Substitutions at the interface of an antibody and a heme-binding protein

The target is a heme-binding protein, or possibly one domain of it, with this sequence: MSTTAVTPLTTQDAEALVTAAHHAAEAAGVTVSVTVLDAGGHLLAFRRDDRAVLISGETSTRKAYTALQLNAPTADLVDAVQPGGLFHTLPTALDRPLLFLAGGVPVHREGRLIGAIGVGGGAPDQDHGFASAAVRALA

The starting binder is an antibody Fv with these variable domains: VH: QVQLVESGGGVVQPGRSLRLSCAASGFTFSKYYMHWVRQAPGKGLEWVALIRQVGSLKYYSDSVKGRFTISRDNSKNTLYLQLKSLRPDDTAVYYCVGRKRYNIPNGEEHWGQGTLVTVSS VL: DIQMTQSPSSLSASIGDRVTITCRASRHIFFELNWYQHKPGRAPKLLIYEADFLAAGVPSRFSGSGSGTDFTFTISSLQPEDFATYYCQQTFRDPSAFGGGTKVDIK

In silico complex, binder last:
Amino acid sequence: MSTTAVTPLTTQDAEALVTAAHHAAEAAGVTVSVTVLDAGGHLLAFRRDDRAVLISGETSTRKAYTALQLNAPTADLVDAVQPGGLFHTLPTALDRPLLFLAGGVPVHREGRLIGAIGVGGGAPDQDHGFASAAVRALA
Amino acid sequence: QVQLVESGGGVVQPGRSLRLSCAASGFTFSKYYMHWVRQAPGKGLEWVALIRQVGSLKYYSDSVKGRFTISRDNSKNTLYLQLKSLRPDDTAVYYCVGRKRYNIPNGEEHWGQGTLVTVSS
Amino acid sequence: DIQMTQSPSSLSASIGDRVTITCRASRHIFFELNWYQHKPGRAPKLLIYEADFLAAGVPSRFSGSGSGTDFTFTISSLQPEDFATYYCQQTFRDPSAFGGGTKVDIK
Repeated sequence: MSTTAVTPLTTQDAEALVTAAHHAAEAAGVTVSVTVLDAGGHLLAFRRDDRAVLISGETSTRKAYTALQLNAPTADLVDAVQPGGLFHTLPTALDRPLLFLAGGVPVHREGRLIGAIGVGGGAPDQDHGFASAAVRALA
Repeated sequence: QVQLVESGGGVVQPGRSLRLSCAASGFTFSKYYMHWVRQAPGKGLEWVALIRQVGSLKYYSDSVKGRFTISRDNSKNTLYLQLKSLRPDDTAVYYCVGRKRYNIPNGEEHWGQGTLVTVSS
Repeated sequence: DIQMTQSPSSLSASIGDRVTITCRASRHIFFELNWYQHKPGRAPKLLIYEADFLAAGVPSRFSGSGSGTDFTFTISSLQPEDFATYYCQQTFRDPSAFGGGTKVDIK
């Protein structure tokens, strides 16, 4: 048995993710906020477009946190919080709120969870697209 | 071994109903988005419907909306399509498709062999 | 809903030819586009996912490119087994949609 160390998500990685997500949003004509968290859930990078809707800062952070905690894109979790789903009561049960809205994407390296990115400000499916484009560019 | 097996196809008269089933094995069915895709004779592929992992969120093409109902039973690893008010232009081979979604990168998907539905008098 | 316009609808080609097929989405779909090969009597086969990733076991002569609204599929050197109908599918938004297909026939 072995444990392979994986390089943590660095500040340089986080800045690249933020830049790539904003680049994708700019190409679509959408203003956004982007949050990048490390594996411990600590903030590594954040940037809000000047005209992005004010709540987008908080929603981008909550989406990143949710994707990190559940190790899944938040877009993938939307069905689970519906009435009858396993996570229906989860959004209101915790001290730190989760946001089951598309736009949060975990970041992996060599199969290990090393952080997460969250995008807010566009339509949820667009926010997912911006986040996933950024993760794709980093790899 | 991954397998999707459709059943329930056949010949029916216009205005009647059919229920298609798709039995899944060899993978964790409850983690997959399940789709129906059809191909009419001489036509291209047409996406028909989607049901997400838990079964609460469902989506339909405009051509079948209001007439077809997709459902799943995760305890039986089975996908269903209820076809009501059938028309001759619903004649097609119906494929069951399983996909994982929003995992980057993601290329995993599984297709059944299809089941033929023929709507004619 | 997002419409996919695929062209050409058919083409004739010889073994060894380079074949290019295009799809245009009516809205921005990022990289969320798949390419499929379909032969009569068989289930469709995934060739390319997320615009440019090759699916497992698919020969490297197949490739995809593009993002946003304009996408291209290429067979670099056509082989006898490649005569089939090819489809794009947008996977960005539900309801999903296939392109109209491109039949690749022997010249």

HC and LC mark the binder's heavy and light chains, each numbered sequentially, and residues with neither label belong to the target. Nothing here was measured: all structures and binding effects are computational predictions.

The site has two main parts. HC CDR2 and HC Tyr33 face a helix carrying Ala75, Asp76 and Asp79, followed by a loop from Gln82 to Leu86. The light chain lies along another helix, from Asp125 to Arg136, and HC CDR3 reaches both parts. Each trial modifies the incumbent, the best design so far, and is compared with it.

Trial 1 is HC Ser56Thr/LC Phe92Arg. The serine touches Gln82 and hydrogen-bonds to Asp79 through its backbone, while the phenylalanine rests on Asp125. The pair is predicted to be very harmful and is dropped. No reliable binding geometry emerges, so neither substitution can be singled out.

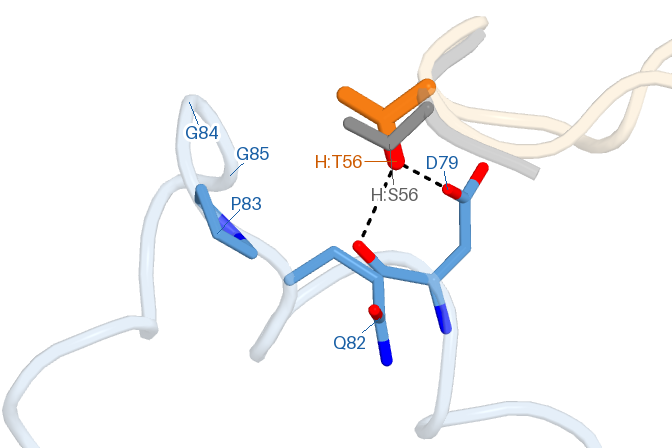
HC Ser56Thr near Asp79 and Gln82, with the old side chain gray, the new one orange and target residues blue. Dashes in these pictures mark polar contacts in a single prediction; the text follows the consensus of the predictions, so the two can differ.

Trial 2, HC Tyr33Gln/LC Phe30Tyr, replaces a hydrogen-bond partner of Asp76 and a ring lying on Gln126, Gly129 and Phe130. The modelled interaction gets much weaker, and the binder's placement becomes uncertain. Glutamine can donate hydrogen bonds, but may lack the reach and rigidity of tyrosine.

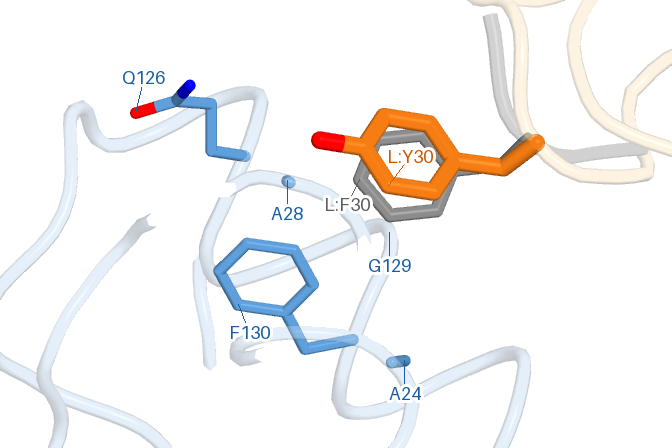
LC Phe30Tyr beside Gln126, Gly129 and Phe130.

Trial 3 is LC Phe31Tyr/LC Glu50Trp/LC Phe92Tyr. LC Phe31 contacts Ala133 and Arg136, LC Glu50 holds Arg136 by a salt bridge and a backbone hydrogen bond, and LC Phe92 meets Asp125. This set is predicted to weaken binding greatly. Both tyrosines keep the old contacts, and LC Tyr92 adds hydrogen bonds to the backbone of Asp125 and Gln126. However, the tryptophan merely leans on Ser132 and Arg136, and HC Gln53 loses a hydrogen bond to Asp76. Giving up the charge pair plausibly costs more than the new bonds return.

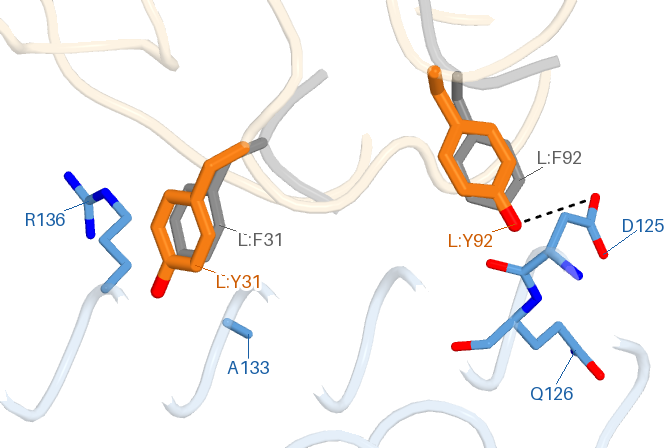
LC Phe92Tyr and LC Phe31Tyr with Asp125, Gln126, Ala133 and Arg136.

In trial 4, HC Val54Ile/LC Phe30Leu alters a valine that meets Asp79 through both packing and a backbone hydrogen bond, along with the ring over Gly129 and Phe130. The change is predicted to be severely harmful. Both positions stay hydrophobic, and without a trustworthy complex the cause is unclear.

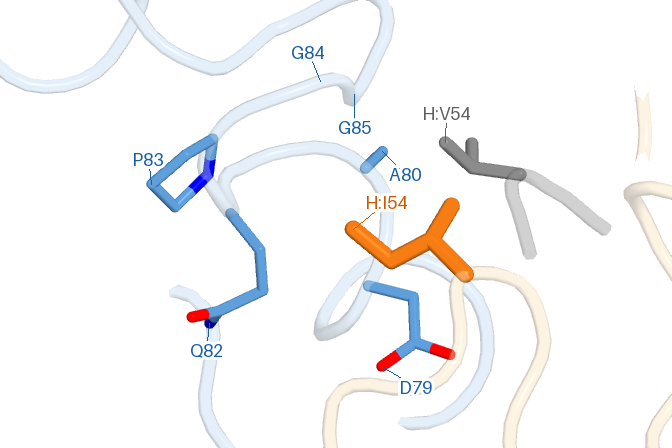
HC Val54Ile near Asp79 and Ala80.

Trial 5, HC Tyr33Val/HC Ile104Gln, removes the hydroxyl bonded to Asp76 and the isoleucine touching Ser132. Predicted binding falls steeply. Neither new residue keeps a steady contact, HC Gln53 loses its hydrogen bonds to Asp76, and HC Gly55 loses its bond to Asp79. The tyrosine may help position the neighboring CDR2 loop.

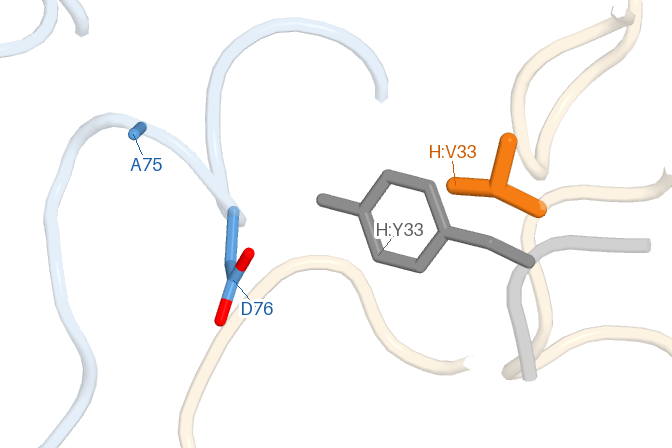
HC Tyr33Val opposite Ala75 and Asp76.

Trial 6, HC Ser56Ile/HC Ile104Ser, revisits the serine by Asp79 and Gln82 and the isoleucine on Ser132. The modelled interaction gets stronger, and this design becomes the incumbent. HC Ile56 keeps the serine's contacts and extends to Gly84, while HC Ser104 makes no lasting contact. Better coverage of the target loop is the likely benefit, although neither substitution is tested alone.

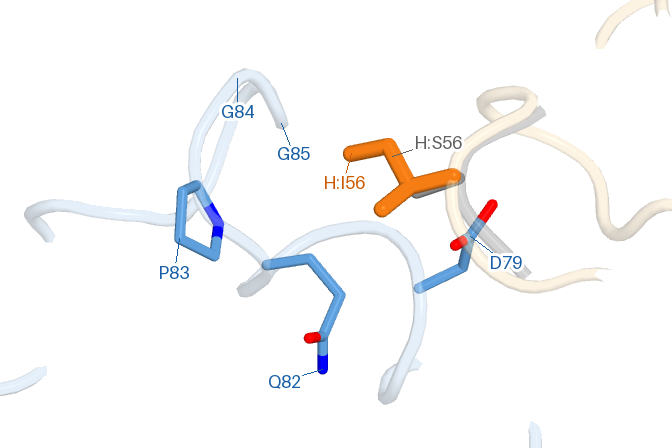
HC Ser56Ile beside Asp79, Gln82 and Gly84.

Trial 7 is HC Tyr102Leu/LC Phe30Pro. The tyrosine spans Pro73, Ala75, Asp76 and His128, and the phenylalanine covers Gln126, Gly129 and Phe130. The combination is predicted to be very harmful, with no dependable docking. Leucine offers less surface, and proline may distort LC CDR1.

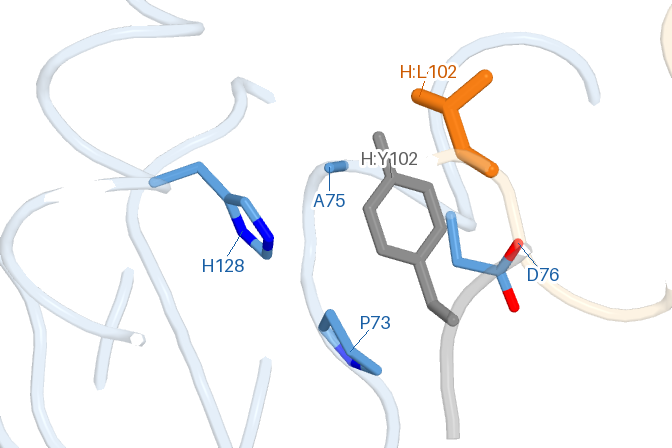
HC Tyr102Leu, overlaid on the earlier design's pose, among Pro73, Ala75, Asp76 and His128.

Trial 8 makes HC Val54Tyr/HC Lys100Arg. In the incumbent, the valine sits against Asp79 and Ala80, and the lysine only grazes Asp76. The pair is predicted to be helpful, and both substitutions are carried forward. HC Tyr54 preserves the packing and the backbone bond to Asp79 and also reaches Leu86, whereas the arginine stays marginal. The ring's added hydrophobic contact is the more plausible contributor.

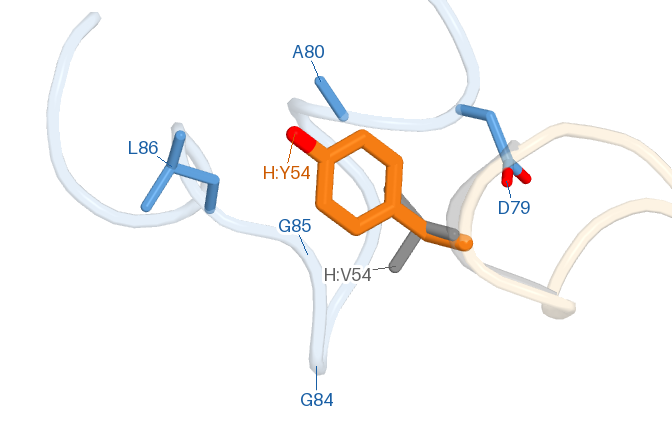
HC Val54Tyr with Asp79, Ala80 and Leu86.

Trial 9, HC Tyr33Arg/LC Phe53His/LC Phe92Trp, changes aromatic residues that meet Asp76, Arg136 and Asp125, respectively. It is predicted to weaken binding sharply, and no convincing complex forms. Arginine complements aspartate in charge, but may fit poorly beside HC Arg52; the other substitutions could also be responsible.

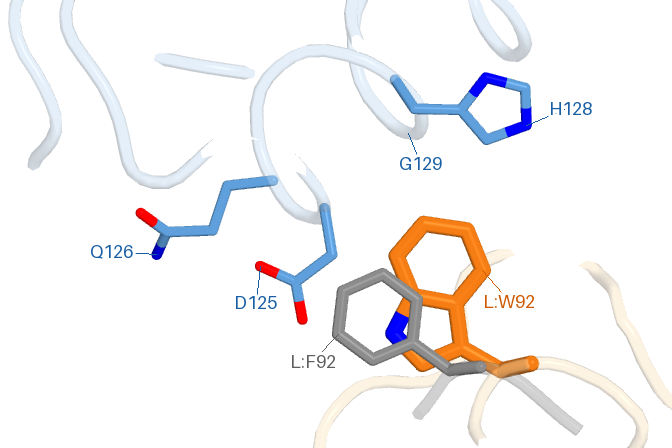
LC Phe92Trp near Asp125, Gln126 and His128.

Trial 10 is HC Ser104Glu/LC Phe30Val/LC Phe53Arg. The serine has no stable partner, LC Phe30 lies on Gln126, Gly129 and Phe130, and LC Phe53 rests against Arg136. Together they are predicted to strengthen binding, giving a new incumbent. The glutamate finds no partner, the valine retains Gly129 and Phe130, and LC Arg53 brings a like charge close to Arg136, which hardly explains a gain. Elsewhere, LC His28 now packs against Ala28, LC Phe92 against Gln126 and LC Arg93 against Asp125. The compact valine may let the light chain settle more closely.

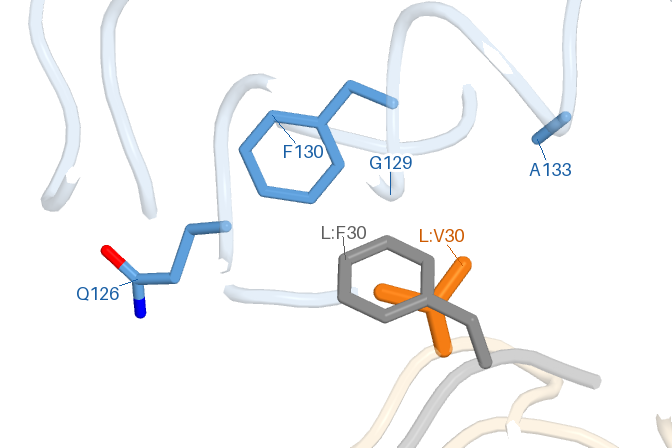
LC Phe30Val beside Gln126, Gly129 and Phe130.

Trial 11, HC Gly55Asn/HC Tyr102Phe, alters a glycine whose backbone bonds to Asp79 and the tyrosine bridging Pro73, Ala75, Asp76 and His128. The modelled interaction gets far weaker, and the binding mode is left unresolved. The turn may need glycine's flexibility, or the tyrosine's hydroxyl may matter.

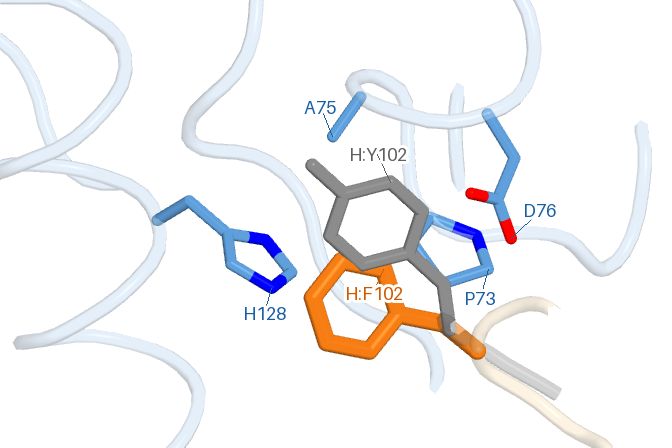
HC Tyr102Phe among Pro73, Ala75, Asp76 and His128.

Trial 12 is HC Leu57Phe/LC Arg53His. The leucine nestles against Val78, Asp79 and Gln82 with a backbone bond to Asp79, and the arginine sits near Arg136. A large loss of binding is predicted, with no secure placement. Removing the like charge does not rescue the pair, perhaps because a ring fits poorly in the leucine's space.

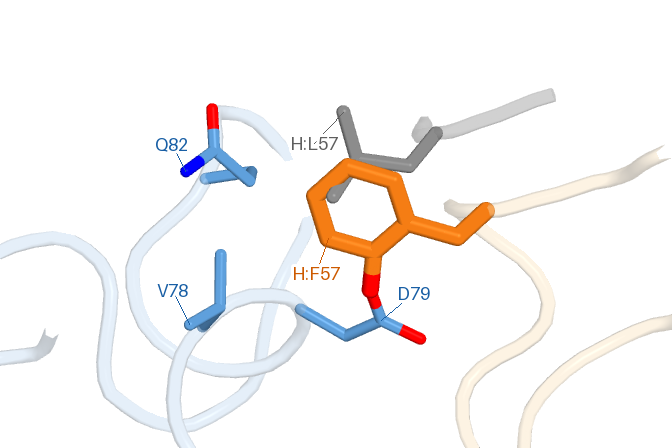
HC Leu57Phe against Val78, Asp79 and Gln82.

Trial 13, HC Leu57Arg/HC Arg100Gln/LC Glu32Asn, changes that same leucine, an arginine brushing Asp76 and a glutamate at the edge of His128 and Gly129. The set is predicted to be very harmful. HC Arg57 gains a salt bridge to Asp79 and LC Arg53 packs against Arg136, but the new glutamine and asparagine hold no steady contact. The leucine's packing on Val78 and Gln82 and its backbone bond disappear, as do hydrogen bonds from HC Arg52 to Ala75, HC Gln53 to Asp76 and HC Tyr54 to Asp79. The salt bridge seems a poor trade for that network.

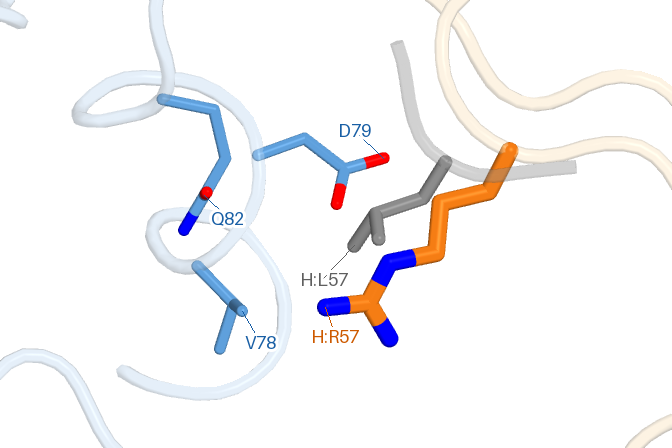
HC Leu57Arg with Val78, Asp79 and Gln82.

Trial 14, HC Tyr33Arg/LC Val30Pro, replaces the hydrogen-bond partner of Asp76 and the valine on Gly129 and Phe130. Modelled binding weakens drastically, and the complex is poorly defined. Each new residue has appeared in an earlier losing combination, so both remain suspect.

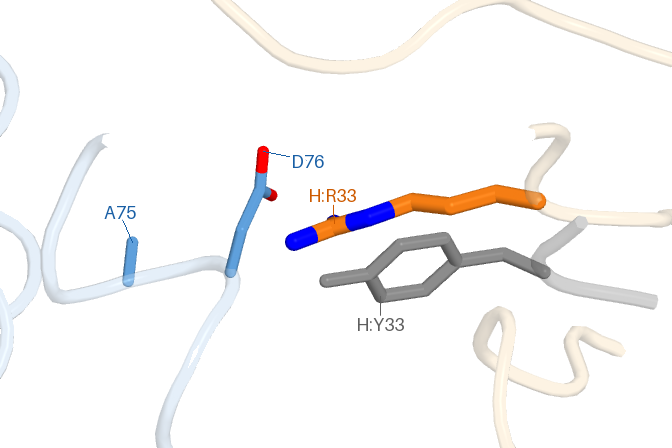
HC Tyr33Arg near Ala75 and Asp76.

In trial 15, LC Phe31Ser/LC Phe92Arg removes one ring from Ser132, Ala133 and Arg136 and another from Asp125 and Gln126. This is predicted to weaken binding greatly, leaving no credible arrangement. The light chain probably loses too much packing surface along the helix.

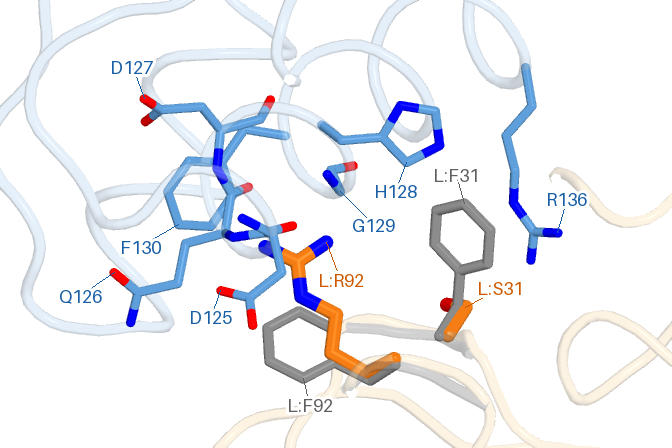
LC Phe31Ser and LC Phe92Arg, overlaid on the earlier design's pose, along the target from Asp125 to Arg136.

Trial 16 is HC Tyr33Leu/LC Phe31Tyr/LC Arg53Asn, affecting the hydrogen bond to Asp76, the ring on Ser132, Ala133 and Arg136, and the like charge near Arg136. The modelled interaction gets much weaker, and the binder's position is again uncertain. Leucine cannot replace the tyrosine's hydrogen bond, which is one possible cause.

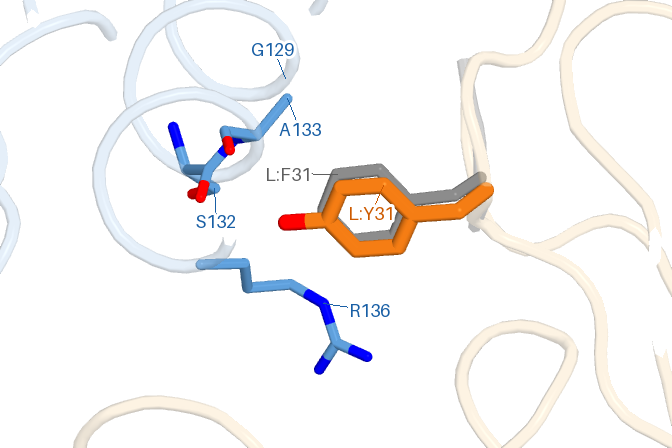
LC Phe31Tyr beside Ser132, Ala133 and Arg136.

The best design overall comes from trial 10. It carries HC Val54Tyr/HC Ser56Ile/HC Lys100Arg/HC Ile104Glu/LC Phe30Val/LC Phe53Arg and is predicted to bind far better than the start, with a confidently modelled interface.

Its sequence is: VH: QVQLVESGGGVVQPGRSLRLSCAASGFTFSKYYMHWVRQAPGKGLEWVALIRQYGILKYYSDSVKGRFTISRDNSKNTLYLQLKSLRPDDTAVYYCVGRRRYNEPNGEEHWGQGTLVTVSS VL: DIQMTQSPSSLSASIGDRVTITCRASRHIVFELNWYQHKPGRAPKLLIYEADRLAAGVPSRFSGSGSGTDFTFTISSLQPEDFATYYCQQTFRDPSAFGGGTKVDIK

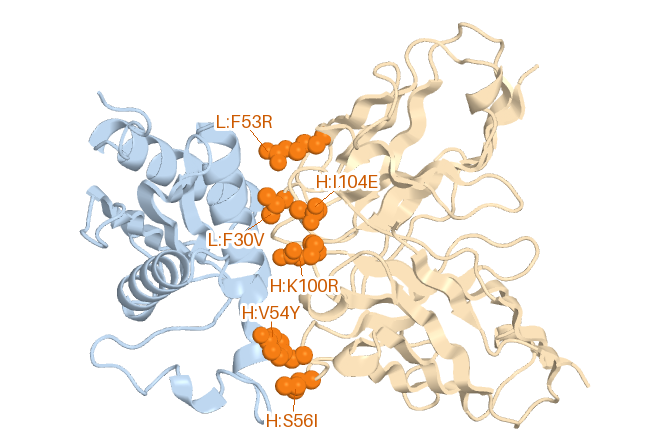
The final complex, with the target pale blue, the binder pale orange and side chains that differ from the start as orange spheres.

The predictions favor a binder that preserves the hydrogen bonds around Asp76 and Asp79. HC Tyr33, HC Gln53 and HC Asn103 bond to Asp76, HC Arg52 to the backbone of Ala75, and the backbones of HC Tyr54, HC Gly55 and HC Leu57 to Asp79. Around this core they favor hydrophobic coverage: a ring at HC 54 reaching Leu86, isoleucine at HC 56, leucine at HC 57, and tyrosine at HC 102 bridging the helices. HC 104 needs no direct contact.

Along the other helix, the favored pattern is a compact valine at LC 30, phenylalanines at LC 31 and LC 92, acidic LC Glu50 and LC Asp52 for Arg136, and basic LC Arg93 for Asp125. The predictions discourage replacing HC Tyr33, placing proline at LC 30, giving up salt bridges to Arg136, and trading packing residues for arginine simply because an aspartate is near. Since every trial combines substitutions, these preferences for single positions remain inferences.